# Side-chain replacements in a nanobody against a structural head protein

Target, a structural head protein: MNSLAYKTTVVFGKTYRVTGNKAFISILDSRGNICFELNIAEKKACQPCNNFRRYCSGIGIAPGDLIKKILNSVN

Starting nanobody (numbered sequentially, like the target): QLQLVESGGGLVQPGGSLRLSCEASGFTSGFLLDGWYRQAPGKQRELVAYILSGGLTNYADSVKGRFTISRDNAKNTVYLQMNSLRPEDTAIYYCAKMDLDSGGGGTVYWGKGTPVTVSS

In silico complex, binder last:
Amino acid sequence: MNSLAYKTTVVFGKTYRVTGNKAFISILDSRGNICFELNIAEKKACQPCNNFRRYCSGIGIAPGDLIKKILNSVN
Amino acid sequence: QLQLVESGGGLVQPGGSLRLSCEASGFTSGFLLDGWYRQAPGKQRELVAYILSGGLTNYADSVKGRFTISRDNAKNTVYLQMNSLRPEDTAIYYCAKMDLDSGGGGTVYWGKGTPVTVSS
Repeated sequence: MNSLAYKTTVVFGKTYRVTGNKAFISILDSRGNICFELNIAEKKACQPCNNFRRYCSGIGIAPGDLIKKILNSVN
Repeated sequence: QLQLVESGGGLVQPGGSLRLSCEASGFTSGFLLDGWYRQAPGKQRELVAYILSGGLTNYADSVKGRFTISRDNAKNTVYLQMNSLRPEDTAIYYCAKMDLDSGGGGTVYWGKGTPVTVSS
């Protein structure tokens, strides 16, 4: 579990990158900004970042729902 | 009520195999992550493997190449195939499911655990 997996996906026309290692699962936007991180080692979810929350509000989707849609699109 | 029930644990000799199952009941939608954790006596619980809702998997270094996590959505069941078992794999194995609320806050659901003993 020490390798970074790097998967790209497009949801609602925006590109996201999903990375995972033994400690974190992270969603990054196309500019490399962190949208969301889940701390797997400590069994905690982080709250989505403010810019991501603002984007979600602007398009009328709940942040948790968009995160799930992003993670459902990578394998 | 959401419940997770592990099964498939037991006694096995070194080099043997076991397949753990985690059956979920009361769940109606997809999850962010399904995971297997283990806790040996006197040690902290550690992550063994996880599978994301989209199918991406990762493993702890100590089990990589020997253990395989998989999911059967029709049966609402997550598996851990454990091969080439070693005495160091002796632990209580727990399944866990993680999901996010609408605001992105996490919820963790735990199973009761299934003991695995690897001994001559």

The structures and effects described here are a model's predictions, plausible but never measured.

## G106→L

The nanobody's G106, in CDR3, only grazed target A45. In the G106→L mutant, predicted binding was enhanced, making it the best design so far.

The leucine rested against target L38, K43, K44 and A45. It probably filled space that glycine had left empty: although lysines have charged tips, their hydrocarbon stems can suit a nonpolar neighbor.

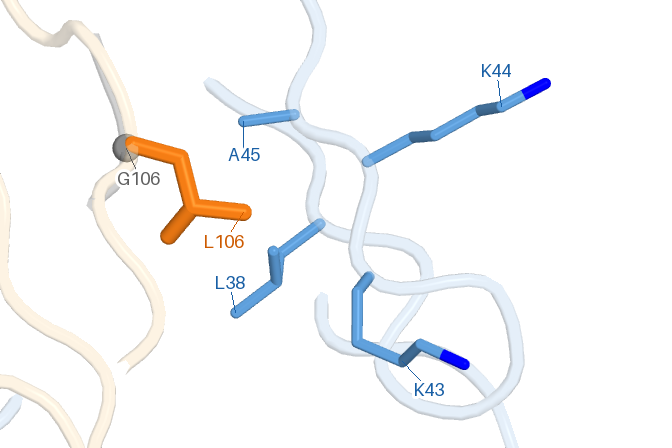
G106→L, with the old residue in gray, the new side chain in orange, and target L38, K43, K44 and A45 in blue. Only one of the repeated predictions is pictured each time, with dashes for its possible hydrogen bonds; only those that persist from model to model count as bonds in the text.

## F31→I

F31, in CDR1, had only a glancing contact with target K68. Introducing F31→I kept predicted affinity about the same, and the replacement was not retained.

Isoleucine found no lasting partner on the target, suggesting that neither side chain contributed much.

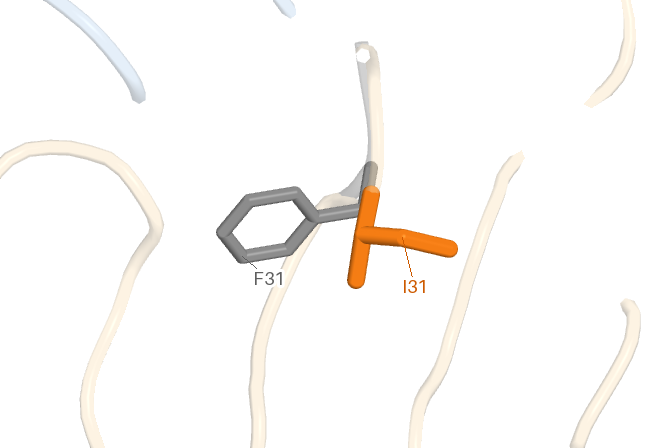
F31→I, with no target residue near enough to show.

## L106→V

The binder's L106 lay against target L38, K43, K44 and A45. The model indicated that with L106→V, binding would probably be compromised, so leucine stayed.

Valine kept only the contact with A45. It is also nonpolar, but shorter and branched nearer the backbone, so reach appeared to matter.

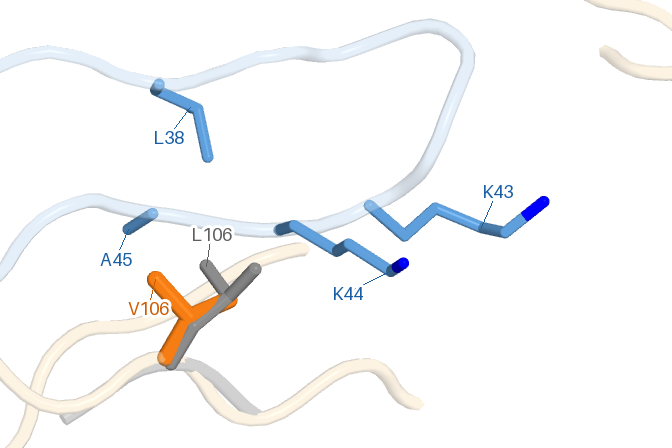
L106→V beside target L38, K43, K44 and A45.

## F31→T/L32→W

In CDR1, F31 brushed target K68, while L32 met target L38 and L71. The computed verdict on F31→T/L32→W was a loss, and the pair was dropped.

Threonine made no steady contact; tryptophan kept leucine's partners and added K68. However, binder L56, L106 and V108 lost contact with target N75, A45 and K43, respectively. The bulky ring may have shifted the binder, though this variant could not separate the two replacements.

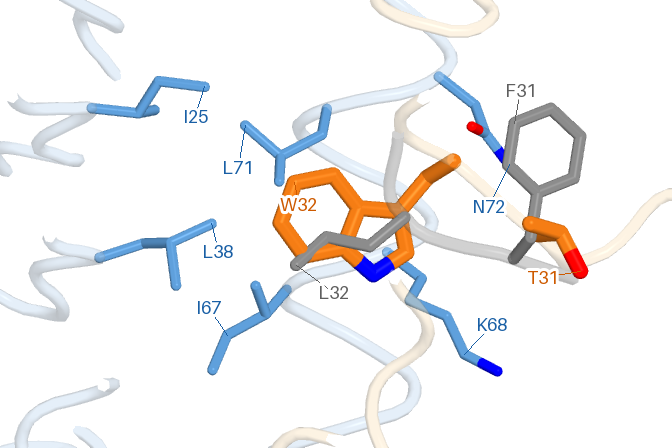
F31→T/L32→W with target residues including L38, K68 and L71.

## G104→H

G104, in CDR3, lightly touched target F36, P48 and G64. In the G104→H mutant, modelled binding was roughly preserved, and the best design so far stood.

Histidine leaned on target Q47 and P48. Contact with this loop seemed to be worth little.

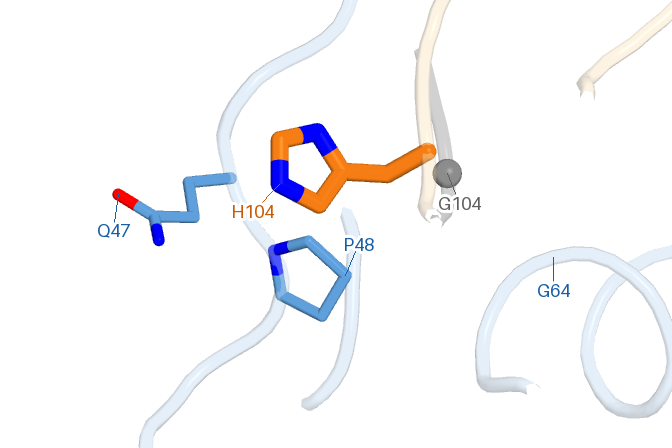
G104→H near target Q47, P48 and G64.

## M98→F/G104→A

M98, in CDR3, sat against target L38, I40 and K43, while G104 skimmed target F36, P48 and G64. Introducing M98→F/G104→A raised predicted affinity, and both replacements joined L106 in the best design so far.

Phenylalanine kept methionine's partners, and alanine met P48. A rigid ring might cover this largely nonpolar patch better than a flexible chain, but this variant alone could not assign the credit.

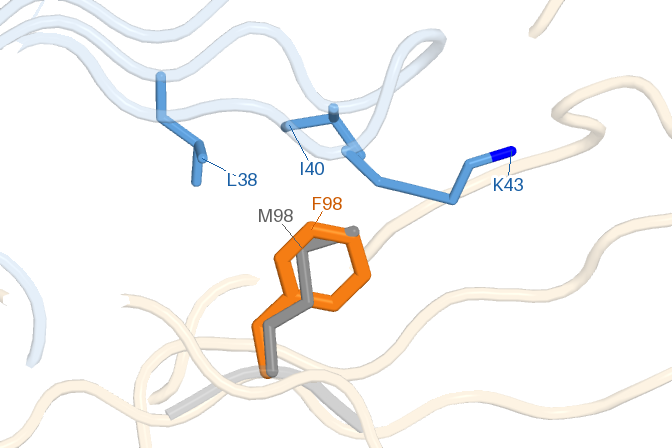
M98→F with target L38, I40 and K43.

## A104→G/L106→T

Binder A104 touched target P48, and L106 covered target L38, K43, K44 and A45. With A104→G/L106→T, binding was expected to be severely compromised, and neither replacement was kept.

Glycine made only faint contacts, and threonine retained just L38. Among other shifts, binder G54 lost its backbone hydrogen bond to target L71. Putting a short, polar side chain at 106 was a plausible cause, although position 104 had changed too.

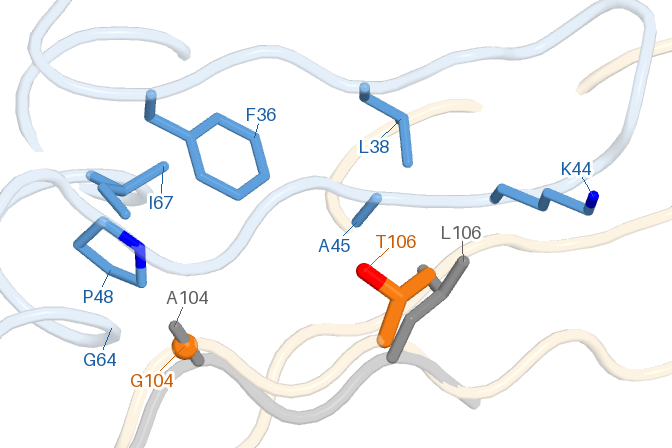
A104→G/L106→T with target residues including L38, K44, A45 and P48.

## L106→T/V108→L

Binder L106 spanned target L38 and K43 through A45, while V108, also in CDR3, grazed target K43. The computed verdict on L106→T/V108→L was a large loss, and the pair was discarded.

The new L108 settled against K43, but threonine scarcely reached even A45. Both variants containing T106 had now fared very poorly, pointing to the lost leucine packing as a likely shared cause.

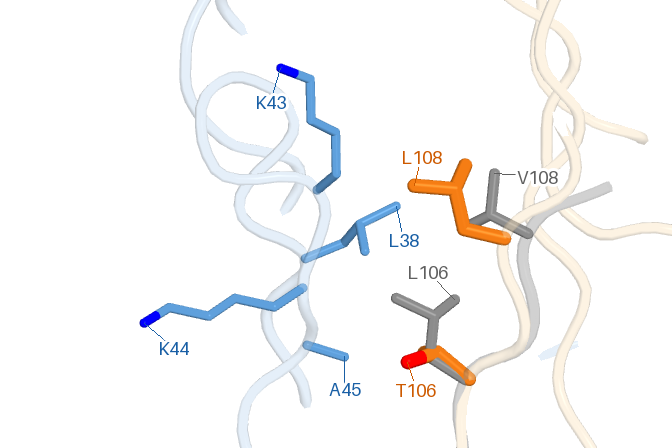
L106→T/V108→L beside target L38, K43, K44 and A45.

## A104→G

The binder's A104 rested on target P48. In the A104→G mutant, predicted binding was essentially preserved, and the best design so far kept its alanine.

Glycine only brushed target F36, P48 and G64, so alanine's contact appeared dispensable. This single replacement helped untangle earlier pairs: M98→F probably supplied the gain in M98→F/G104→A, and L106→T probably drove the loss in A104→G/L106→T.

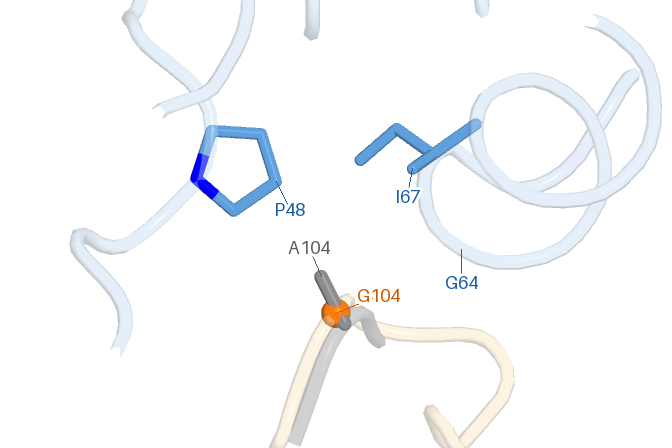
A104→G near target P48, G64 and I67.

## G54→A/L106→G

G54, in CDR2, shared a backbone-to-backbone hydrogen bond with target L71, and L106 lay across target L38 and K43 through A45. Introducing G54→A/L106→G sharply lowered predicted affinity, so both were rejected.

Alanine touched target N72 but lost the backbone bond, while glycine kept only a trace of contact with A45. Giving up leucine likely explained some of the loss; alanine's share could not be separated.

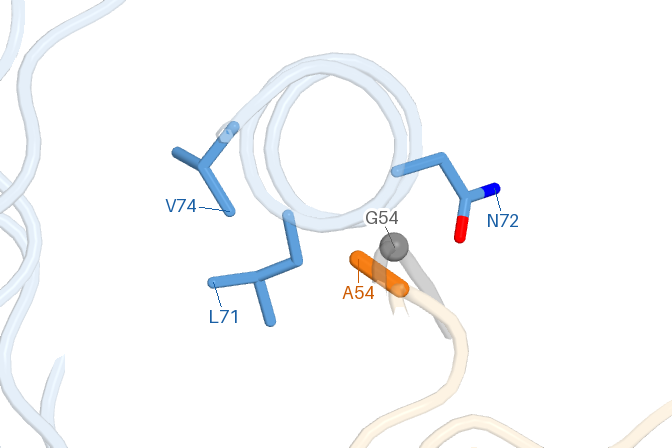
G54→A with target L71, N72 and V74.

## G54→N

Binder G54 was hydrogen-bonded to target L71 through the two main chains. The model suggested that with G54→N, binding would probably suffer, and glycine stayed.

Asparagine bonded to the backbone of target L71 and V74 and touched N72, but the original main-chain pairing disappeared, as did binder L32's contact with target K68. Glycine's small size and backbone freedom may have allowed a close fit that the new bonds could not replace.

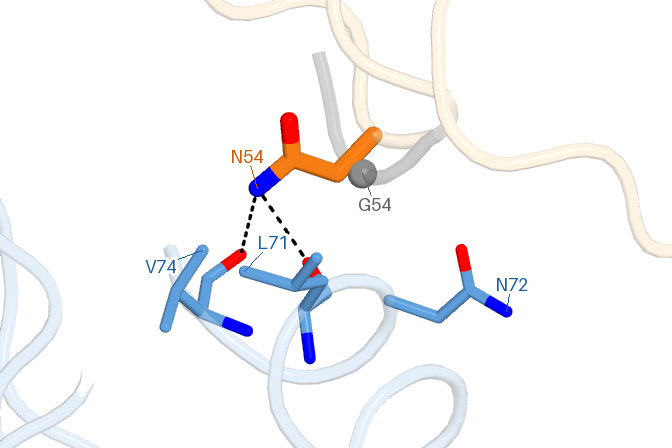
G54→N with target L71, N72 and V74.

## G30→Y/S53→T

The backbone of G30, in CDR1, hydrogen-bonded to target K68, while S53, in CDR2, bonded to the backbone of target N72. The computed verdict on G30→Y/S53→T was a loss, and neither was carried forward.

Both new residues still bonded to the same target residues, but the backbone link between binder G54 and target L71 vanished. Threonine's extra methyl group may have disturbed the adjacent glycine, though tyrosine could also have been responsible.

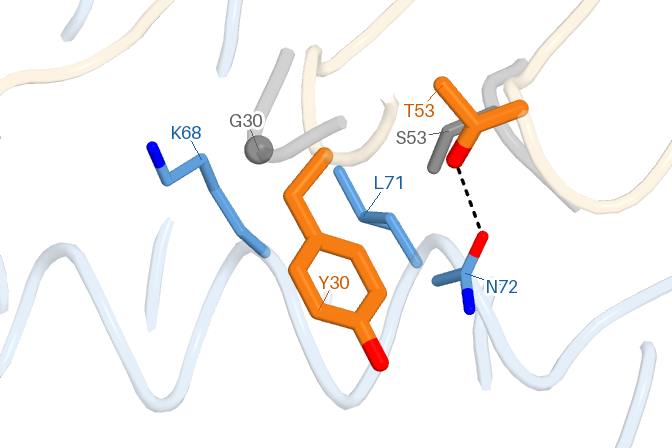
G30→Y/S53→T beside target K68, L71 and N72.

## L32→W

In the best design so far, L32 touched target K68 and L71. In the L32→W mutant, predicted binding was diminished, so leucine remained.

Tryptophan added target L38, and hydrogen bonds shifted elsewhere. Notably, binder G30 and G54 lost their backbone bonds to target K68 and L71, and binder L56 left target K7. As in the earlier tryptophan variant, extra bulk seemed to gain local contact at the expense of the wider fit.

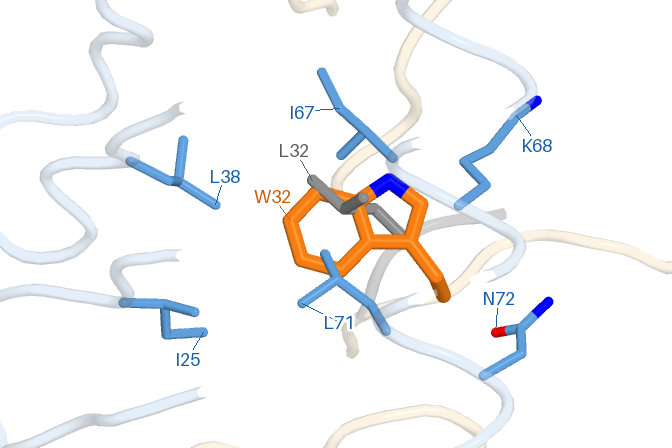
L32→W among target I25, L38, I67, K68, L71 and N72.

## L56→D

L56, in CDR2, lay against target K7 and N75. Introducing L56→D lowered predicted affinity, and it was set aside.

Aspartate stayed against K7 and formed a salt bridge with it, but lost N75; binder L32 also parted from target K68. The charge pair probably failed to repay the lost packing and the cost of stripping water from aspartate.

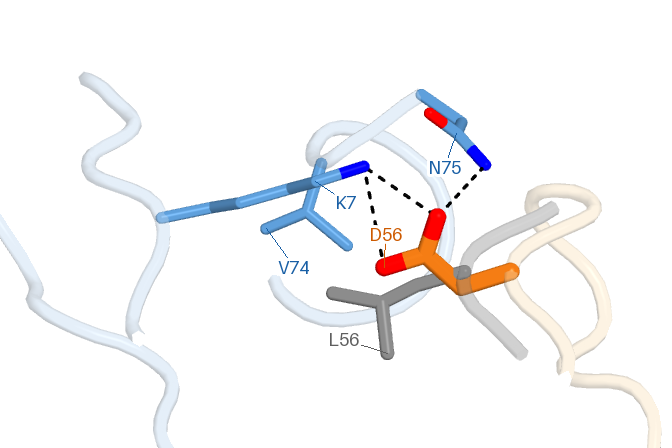
L56→D near target K7, V74 and N75.

## G30→D

Binder G30 held target K68 through a backbone hydrogen bond. With G30→D, binding was expected to be largely untouched, and the replacement was not adopted.

Aspartate preserved that bond and added both packing and a salt bridge with K68. These contacts did not explain the flat result, although water often competes well with surface charge pairs.

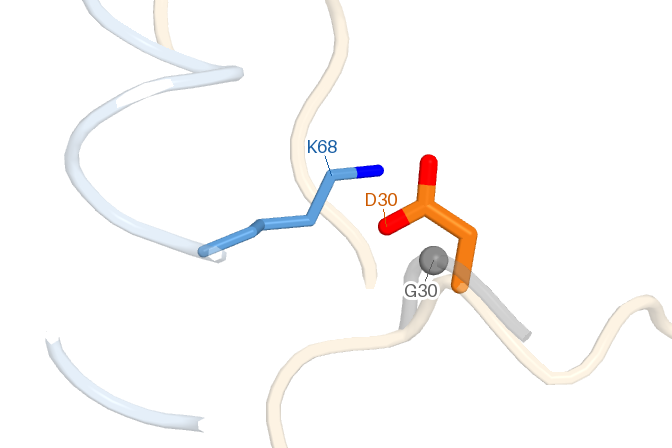
G30→D beside target K68.

## G54→I/G103→D

Binder G54 made its backbone bond to target L71, while G103, in CDR3, skimmed target Q47 and G64. The computed verdict on G54→I/G103→D was a loss, leaving the best design so far unchanged.

Isoleucine contacted target K7, V18, L71, N72 and V74 but gave up the backbone bond, and aspartate hardly reached target R53. Binder L56 and N58 lost their holds on target K7 and N21, respectively. Crowding at 54 would fit the other variants there, though a cost from aspartate could not be excluded.

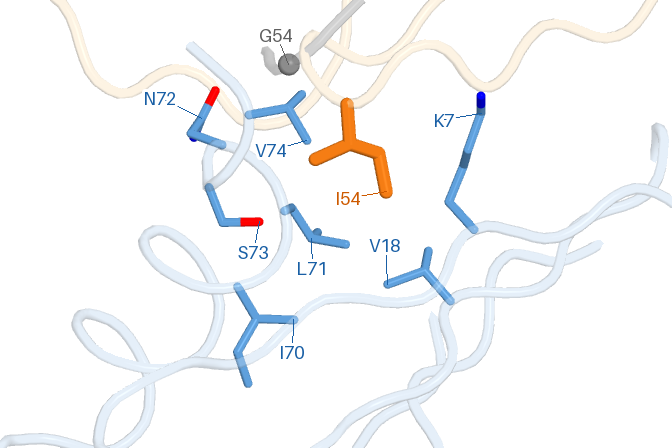
G54→I with target residues including K7, V18, L71, N72 and V74.

## The final design: M98→F/G104→A/G106→L

The best design overall carried these three replacements: QLQLVESGGGLVQPGGSLRLSCEASGFTSGFLLDGWYRQAPGKQRELVAYILSGGLTNYADSVKGRFTISRDNAKNTVYLQMNSLRPEDTAIYYCAKFDLDSGAGLTVYWGKGTPVTVSS

It was predicted to bind far better than the starting nanobody, with moderate confidence in the modelled interface.

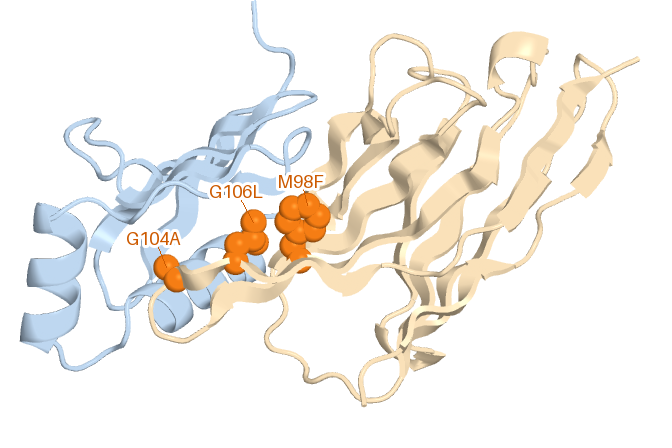
The final complex, with the target in pale blue, the binder in pale orange and the changed side chains as orange spheres.

## What this target wants from a binder

The predictions favored nonpolar side chains over the target's L38, I40 and K43 through A45. At binder position 106, leucine did better than glycine, valine or threonine, apparently through its reach. Phenylalanine seemed preferable to methionine at 98.

Other contacts surrounded this patch: binder Y37, L47 and Y50 met target I40, D99 formed a salt bridge with target K68, and L100 lay against target F36, I67 and K68. These positions were never varied, so their ideal side chains remained unknown.

The predictions also favored keeping binder G54, with its backbone bond to target L71, and leucines at 32 and 56. Single replacements at 30, 31 and 104 mattered little. The modelled results argued against shortening 106, enlarging 54, placing tryptophan at 32 or trading L56 for an aspartate salt bridge. Added contacts did not improve predicted binding when they displaced existing backbone pairing or leucine packing at 106.